The surface this binder covers is a mostly helical patch of a YtxH domain-containing protein from a Gemmatimonadales bacterium, where leucines and other nonpolar residues lie among positively charged arginines.

The target sequence: MRSRGITFVGGVAFGAVAGWLLAQKRLVSHRRDLFSARPLRRLAALGFLAGQDGVETVRLLRDYLAWERQPVLRRRAETIVRRMEATLR

The starting design, a 75-residue minibinder: SKLEEAKILLEKLLYKMKKKNPGSENFSEENIRDVEQIVEQGYFDVVPDLFELFEVKEEDEEMEKIEKVVEEIKQ

Predicted structure:
Amino acid sequence: MRSRGITFVGGVAFGAVAGWLLAQKRLVSHRRDLFSARPLRRLAALGFLAGQDGVETVRLLRDYLAWERQPVLRRRAETIVRRMEATLR
Amino acid sequence: SKLEEAKILLEKLLYKMKKKNPGSENFSEENIRDVEQIVEQGYFDVVPDLFELFEVKEEDEEMEKIEKVVEEIKQ
Repeated sequence: MRSRGITFVGGVAFGAVAGWLLAQKRLVSHRRDLFSARPLRRLAALGFLAGQDGVETVRLLRDYLAWERQPVLRRRAETIVRRMEATLR
Repeated sequence: SKLEEAKILLEKLLYKMKKKNPGSENFSEENIRDVEQIVEQGYFDVVPDLFELFEVKEEDEEMEKIEKVVEEIKQ
């Protein structure tokens, strides 16, 4: 069946590394998806980036706004940027 | 659960819109899958933008149900 005792000790260490690697992979994936040809991939990336902080995210979104033509996606990105710039001061 | 309820309602709405707009790429299986991912990931803040992208009319009864469930999930 399942071995939980060994999994607990080794799983915590492996899970932390695996979790960090997955977070890095999701970050890179959403950065790619931000410039996807599919608008819903771009929207999902905006949803992810809205939960991020930092100057790099603001810079990325400003680069995105220079490229994006869809008014709905532009308005969402501008809202995110405005909120982030207010918190960065 | 409320999350499953939101996913079911959203799928129903998208299927309804697909039937209304049979030639539209907006409601392709790829796009439906992407919408389901948005809900699964908890990106509910962009759901109104999703409705606007798909030109879902504000009068749609199912859109109102989804918005209500999303509000319940948030609070």

Every structure and binding outcome here is a computed prediction, with nothing measured at the bench. Each mutant carries one or more swaps in the binder and is compared with the running best, which at first is the starting design.

## Tryptophan at 49

How would binding shift with tryptophan in place of Asp49? It would likely weaken. Asp49, on the binder's third helix, lies against the target's Leu43 and Val72 and forms a salt bridge with its Arg76. The mutant has no reliable bound pose, plausibly because tryptophan removes the charge and adds a bulky ring.

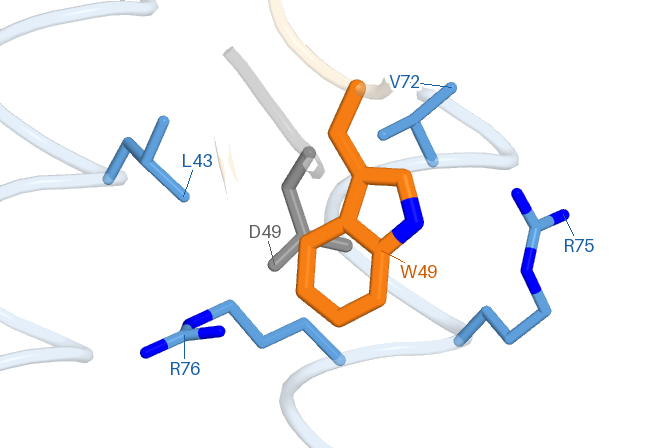
Tryptophan in place of Asp49, with the old side chain in gray, the new one in orange, and target residues Leu43, Val72, Arg75 and Arg76 in blue. Throughout, dashed lines are the polar contacts of just the one model drawn; the text follows the consensus of the predictions, so the two can differ.

## Glutamate at 53

Glutamate in place of Leu53: keep or toss? Toss, as predicted binding worsens sharply. Leu53, a turn further along the same helix, rests on the target's Gln70 and Val72. With glutamate, the binder cannot be placed with confidence. Pulling a charge out of water and onto a valine is probably too costly.

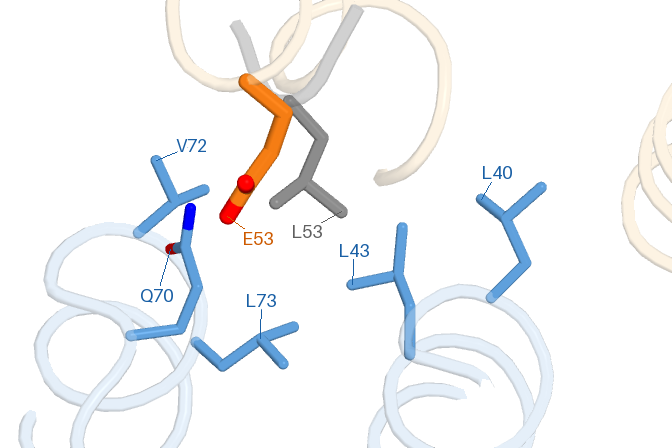
Glutamate in place of Leu53, laid onto the earlier design's pose, near target residues Leu40, Leu43, Gln70, Val72 and Leu73.

## Glutamate at 37, isoleucine at 56

Would glutamate in place of Gln37, plus isoleucine in place of Val56, make a stronger or a weaker binder? Stronger, by prediction. Gln37, on the binder's second helix, has no steady partner, whereas glutamate forms a salt bridge with the target's Arg41. Loop position 56 makes no lasting target contact before or after. The bridge is a tempting explanation, but the swaps arrive together, so neither can take the credit. Both carry forward in the new running best.

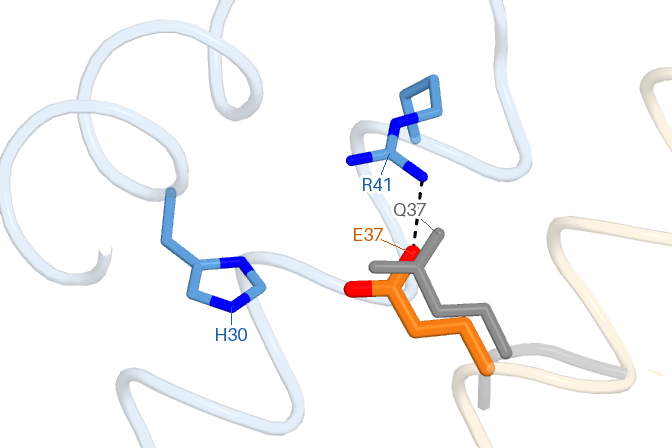
Glutamate in place of Gln37, with the target's His30 and Arg41.

## Serine at 37, lysine at 43

If we put serine in place of Glu37 and lysine in place of Tyr43, do we lose affinity? Yes, predicted affinity falls. Tyr43 reaches from a binder loop to hydrogen-bond with the target's His30 and cover its Ala44, Gly47 and Phe48. Lysine has no flat ring to lay there, and serine lacks the charge that pairs with target Arg41. Either swap could explain why no convincing pose emerges.

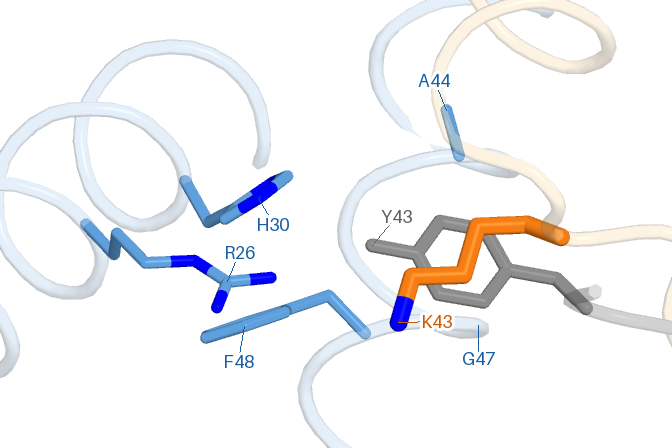
Lysine in place of Tyr43, among the target's Arg26, His30, Ala44, Gly47 and Phe48.

## Tryptophan at 34

Is tryptophan in place of Asp34 a good idea for binding? No, modelled binding drops steeply. From the second helix, Asp34 forms salt bridges with the target's Arg38 and Arg41 while touching its Leu40. A large neutral ring cannot replace that charge pairing, which may be why the mutant's placement becomes uncertain.

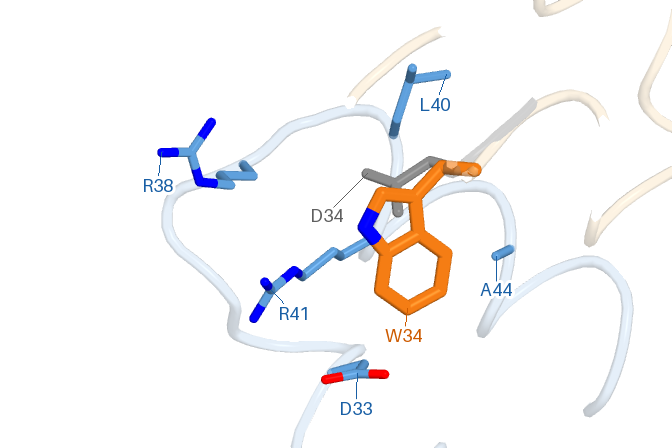
Tryptophan in place of Asp34, beside the target's Arg38, Leu40 and Arg41.

## Glutamate at 46

Would glutamate in place of Val46 disrupt binding? Yes, binding is predicted to weaken. Val46, on the third helix, sits against the target's Leu43 and Arg76. Glutamate still touches that leucine, reaches target Gly47 and forms a salt bridge with the arginine. Nearby, binder Asp49 gains a bridge to target Arg75, but binder Asp45 loses its backbone hydrogen bond to target Arg76. The added charge pairs apparently do not make up for valine's fit.

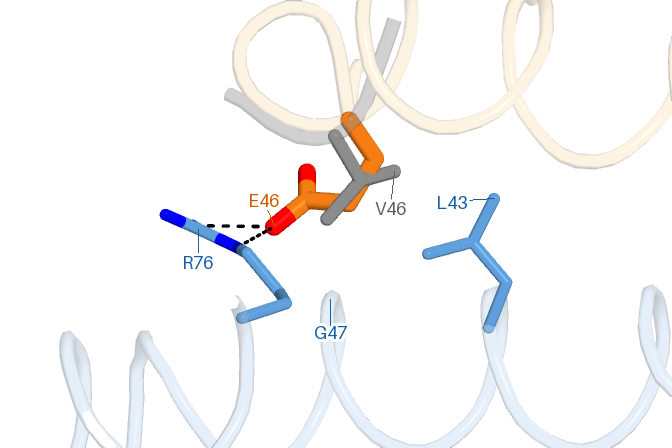
Glutamate in place of Val46, with the target's Leu43, Gly47 and Arg76.

## Aspartate at 46, leucine at 67

What happens to binding with aspartate in place of Val46 and leucine in place of Glu67? It is expected to weaken greatly, and no dependable pose remains. Glu67, on the fourth helix, has no steady contact with the target. Suspicion therefore falls on the charge introduced beside target Leu43, though this pair cannot separate the effects.

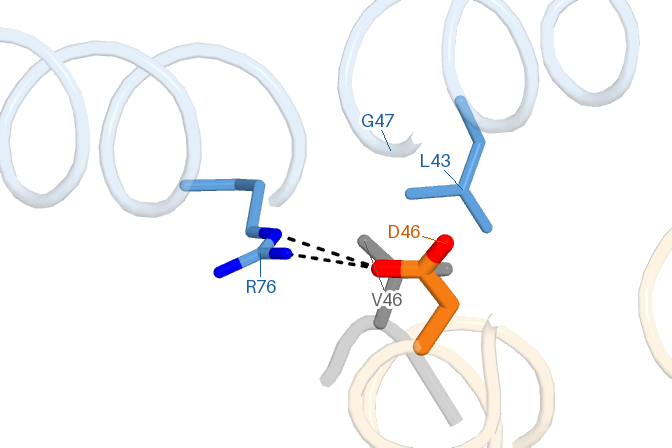
Aspartate in place of Val46, near the target's Leu43, Gly47 and Arg76.

## Asparagine at 30

Asparagine in place of Glu30: keep or toss? Either, since predicted binding is about the same. Glu30, on the second helix, makes a salt bridge and a backbone hydrogen bond with the target's Arg38, which asparagine only grazes. That pairing seems dispensable, perhaps because binder Asp34 engages the same arginine. The running best keeps Glu30.

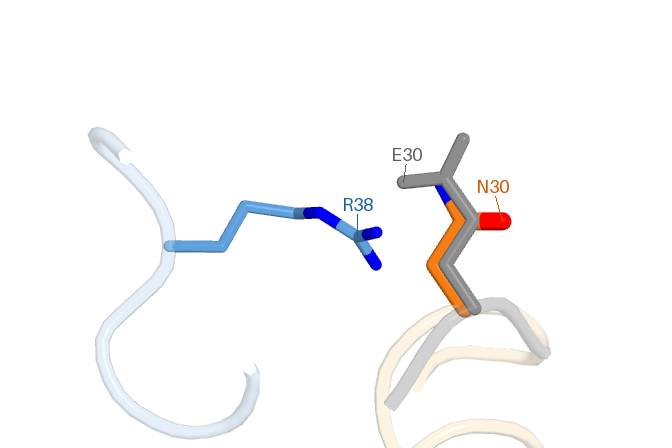
Asparagine in place of Glu30, next to the target's Arg38.

## Glutamine at 46, valine at 53

Is a mutant with glutamine in place of Val46 and valine in place of Leu53 a stronger or a weaker candidate? Much weaker, the prediction says. One swap puts a polar amide where valine meets the target's Leu43 and Arg76, and the other shortens the side chain that reaches its Gln70 and Val72. Both could erode nonpolar packing, and the binder finds no clear seat.

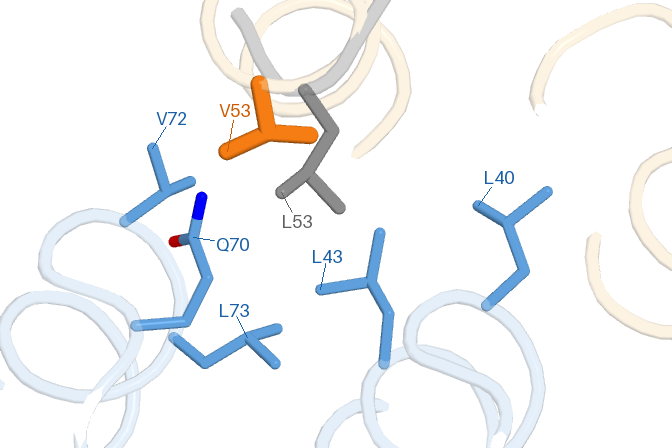
Valine in place of Leu53, laid onto the earlier design's pose, with target residues Leu40, Leu43, Gln70, Val72 and Leu73.

## Phenylalanine at 31, tyrosine at 34

Do we lose affinity with phenylalanine in place of Asn31 and tyrosine in place of Asp34? Yes, computed affinity plunges. Asn31 hydrogen-bonds to the target's Arg38, Asp34 pairs with its Arg38 and Arg41, and both touch its Leu40. The mutant yields no trustworthy pose. Aromatic rings probably suit this arginine-rich spot less well than small polar groups, although each swap's share is unknown.

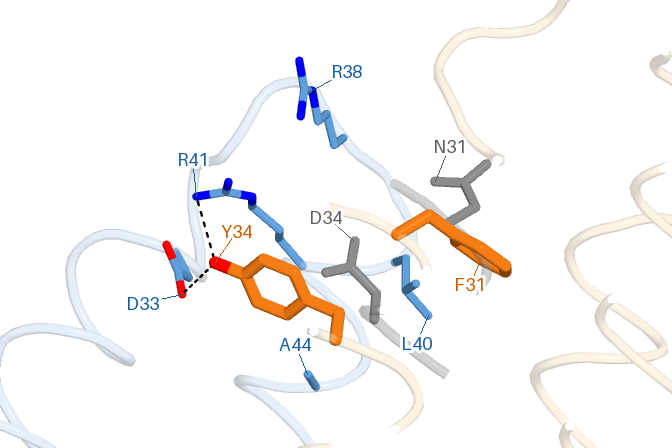
Phenylalanine in place of Asn31 and tyrosine in place of Asp34, by the target's Arg38, Leu40 and Arg41.

## Glutamine at 46

How about glutamine in place of Val46 on its own, good idea or bad? Bad, with a large drop in predicted binding. Valine's contacts with the target's Leu43 and Arg76 give way to an unresolved pose. Even an uncharged polar side chain seems unwelcome here. This swap could also account for the earlier loss when it was paired with valine at 53.

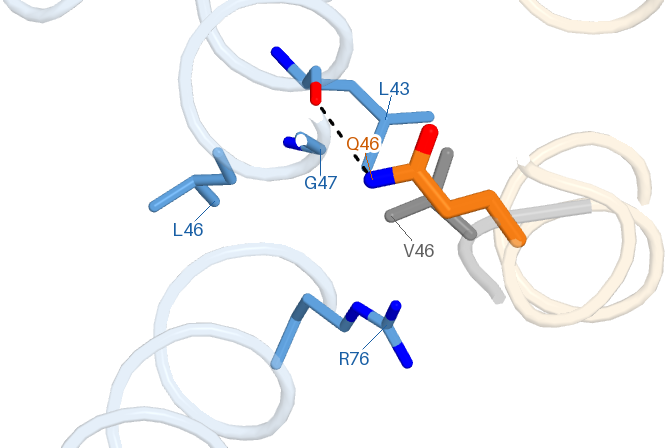
Glutamine in place of Val46, with the target's Leu43, Leu46, Gly47 and Arg76.

## Valine at 38

Would valine in place of Ile38 disturb binding? Yes, modelled binding weakens. Ile38, on the second helix, spans the target's Leu43 and Ala44, while valine, one carbon smaller, reaches only the alanine. Hydrogen bonds from binder Asn31 to target Arg38 and from binder Gln41 to target Arg26 also disappear, as does the contact of binder Val46 with target Arg76. Isoleucine's extra reach may help seat the wider interface.

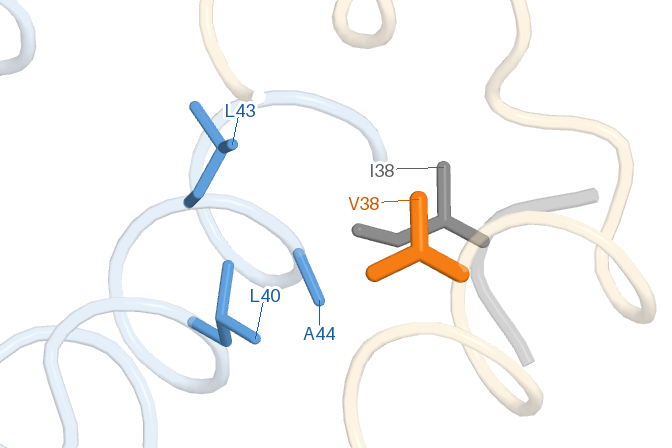
Valine in place of Ile38, facing the target's Leu40, Leu43 and Ala44.

## Leucine at 54

How would binding shift with leucine in place of Phe54? It is predicted to strengthen greatly. Phe54, on the third helix, presses on the target's Leu40, which leucine only brushes. The gain appears next door, where binder Leu53 now reaches the target's Leu43 and Leu73. A reasonable reading is that the bulky ring keeps its neighbor from settling in. This mutant becomes the running best.

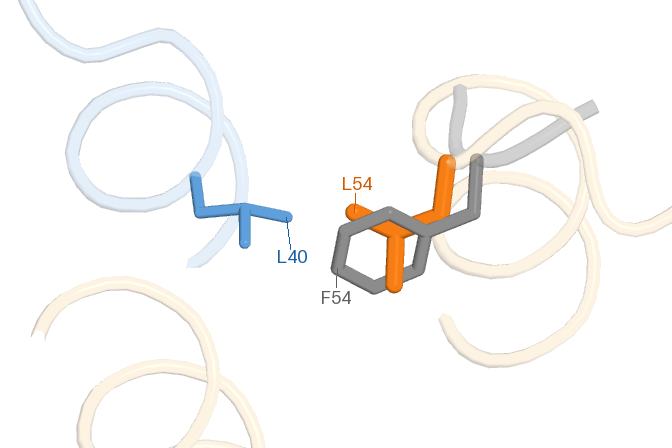
Leucine in place of Phe54, beside the target's Leu40.

## Lysine at 49

Lysine in place of Asp49: keep or toss? Toss, because predicted binding is far worse. Lysine still lies against the target's Leu43 and Val72, but the salt bridge to its Arg76 is gone, and the binder's Asp45 and Val46 lose their hold on that arginine too. Like charges probably repel here. Together with the tryptophan result, this argues for an acid at 49.

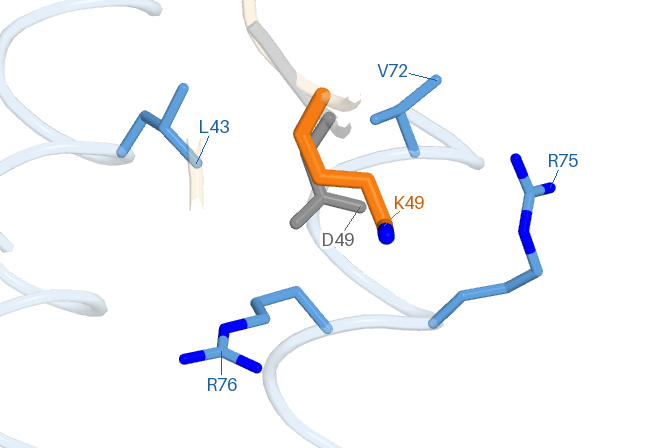
Lysine in place of Asp49, with the target's Leu43, Val72, Arg75 and Arg76.

## Phenylalanine at 31, aspartate at 46

Would phenylalanine in place of Asn31, with aspartate in place of Val46, give a stronger or a weaker candidate? Far weaker, as modelled. The binder adopts a different pose: position 31 moves from the target's Leu40 to its Leu43, and position 46 leaves the target's Leu43 and Arg76 for its Arg38 and Leu40. The new contacts likely reflect a binder dislodged from a better arrangement.

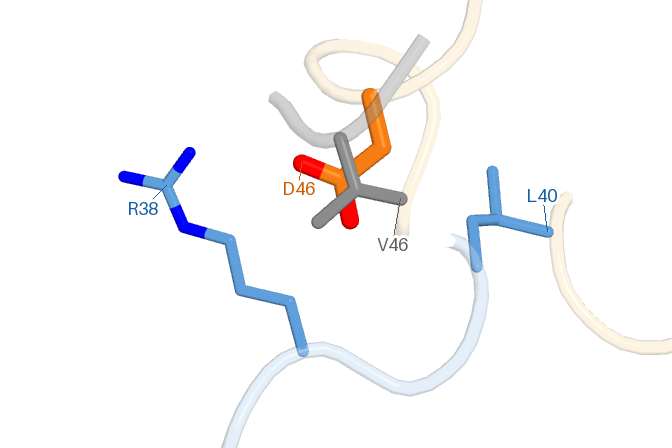
Aspartate in place of Val46, with the old binder laid onto the new pose, near the target's Arg38 and Leu40.

## Isoleucine at 53, alanine at 54

If we put isoleucine in place of Leu53 and alanine in place of Leu54, does affinity suffer? Yes, predicted affinity falls a long way. Isoleucine keeps the target's Leu43, Val72 and Leu73, and trades its Gln70 for its Leu40. Alanine gives up a light touch on that same Leu40, and binder Glu30 loses its backbone hydrogen bond to target Arg38. These modest changes do not readily explain so large a loss.

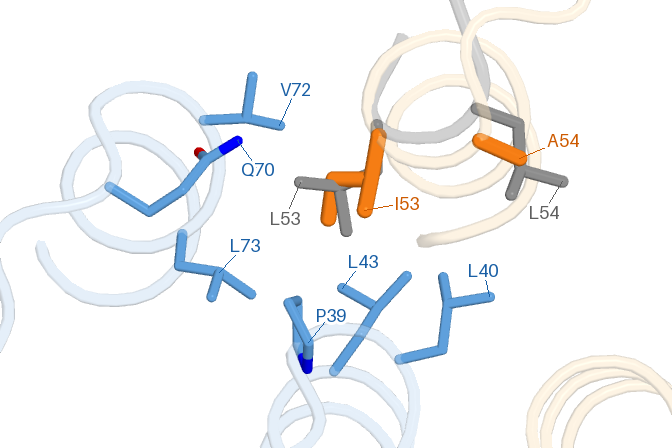
Isoleucine in place of Leu53 and alanine in place of Leu54, with the target's Leu40, Leu43, Gln70, Val72 and Leu73.

## Aspartate at 46

Is aspartate in place of Val46, by itself, a good idea? No, computed binding drops sharply. Aspartate retains contact with the target's Leu43 and forms a salt bridge with its Arg76. However, that arginine loses its backbone hydrogen bond with binder Asp45 and its packing against binder Asp49, and binder Tyr43 no longer hydrogen-bonds to target His30. As with glutamate, the new bridge seems to cost more than it brings.

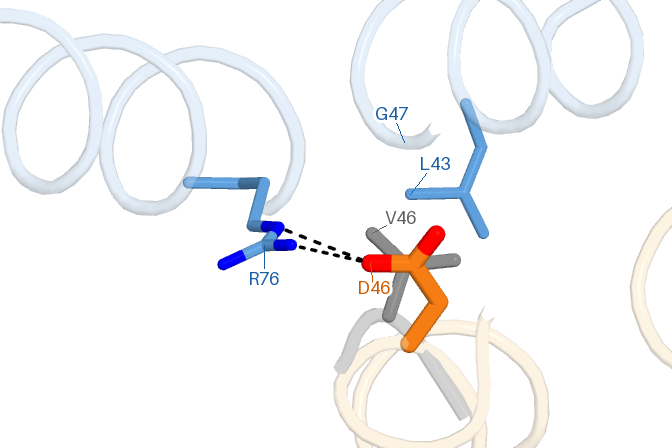
Aspartate in place of Val46, beside the target's Leu43, Gly47 and Arg76.

## Alanine at 35

Would alanine in place of Val35 disrupt binding? No, it is predicted to enhance it. Both side chains only skim the target's Leu40 from the second helix. With alanine, though, the binder's Leu50 and Leu53 close onto that leucine and its Val46 reaches target Gly47, while its Glu30 loses the backbone hydrogen bond to target Arg38. A smaller, helix-friendly residue may let the surfaces sit closer. This mutant becomes the running best.

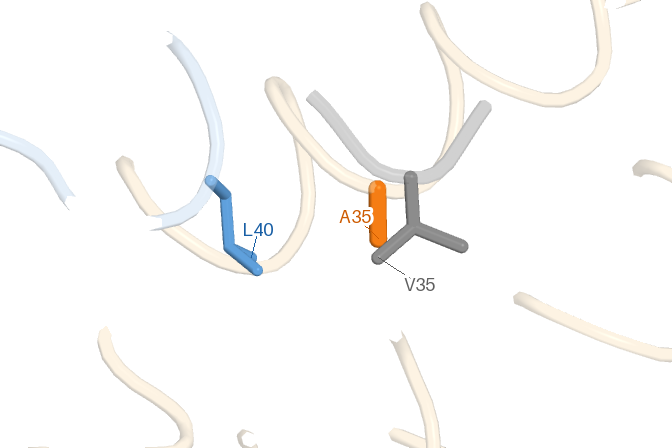
Alanine in place of Val35, next to the target's Leu40.

## Asparagine at 37

How would binding respond to asparagine in place of Glu37? It would probably not shift. The salt bridge to the target's Arg41 disappears, and asparagine finds no steady partner. The bridge thus looks optional in this design, another reason not to credit it alone for the earlier paired gain. The running best keeps Glu37.

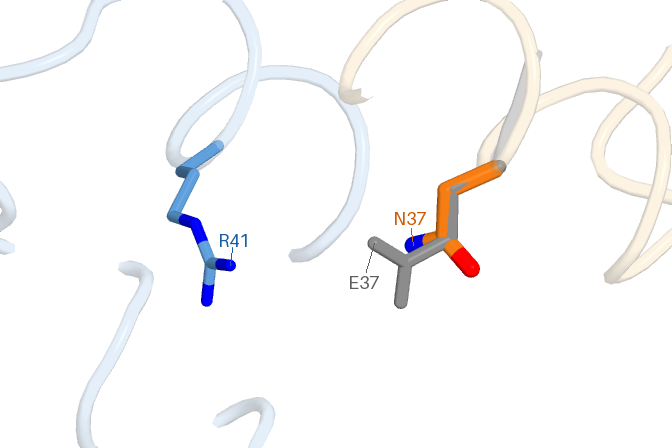
Asparagine in place of Glu37, with the target's Arg41.

## What this target wants

The best design overall carries alanine in place of Val35, glutamate in place of Gln37, leucine in place of Phe54 and isoleucine in place of Val56. It is predicted to bind far better than the start, with a confidently modelled interface.

Its sequence: SKLEEAKILLEKLLYKMKKKNPGSENFSEENIRDAEEIVEQGYFDVVPDLFELLEIKEEDEEMEKIEKVVEEIKQ

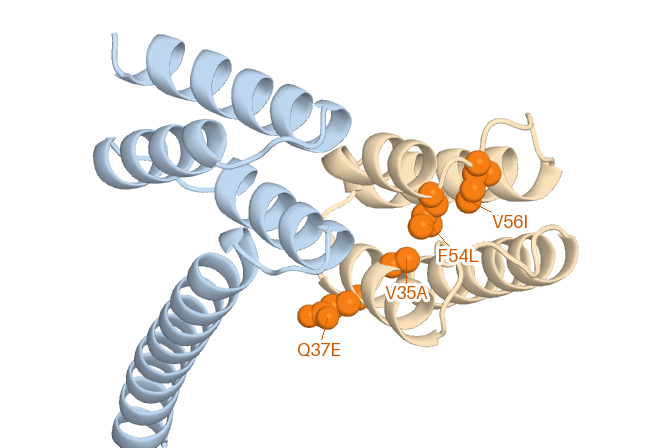
The whole final complex, with the target in pale blue, the binder in pale orange and the side chains that differ from the start as orange spheres.

The predictions favor a nonpolar center, with the binder's Ile38, Val46, Leu50 and Leu53 covering the surface around the target's Leu40, Leu43, Ala44 and Val72. Binder Tyr43 extends that cover toward the target's His30 and Phe48, though it is never swapped alone. Beside target Leu40, less bulk is favored: alanine over valine at binder position 35, and leucine over phenylalanine at 54. Trimming is no general rule, since valine at 38 fares worse, as does the mutant combining alanine at 54 with isoleucine at 53.

Around that center, they favor acids in particular places: binder Asp34 facing the target's Arg38 and Arg41, and binder Asp49 facing its Arg76. The acids at 30 and 37 can each give way to asparagine with little predicted change.

For predicted binding, the things to avoid are aromatic rings at 34, a bulky or positive side chain at 49, a negative charge at 53, and polar side chains at 46, even those that gain a salt bridge.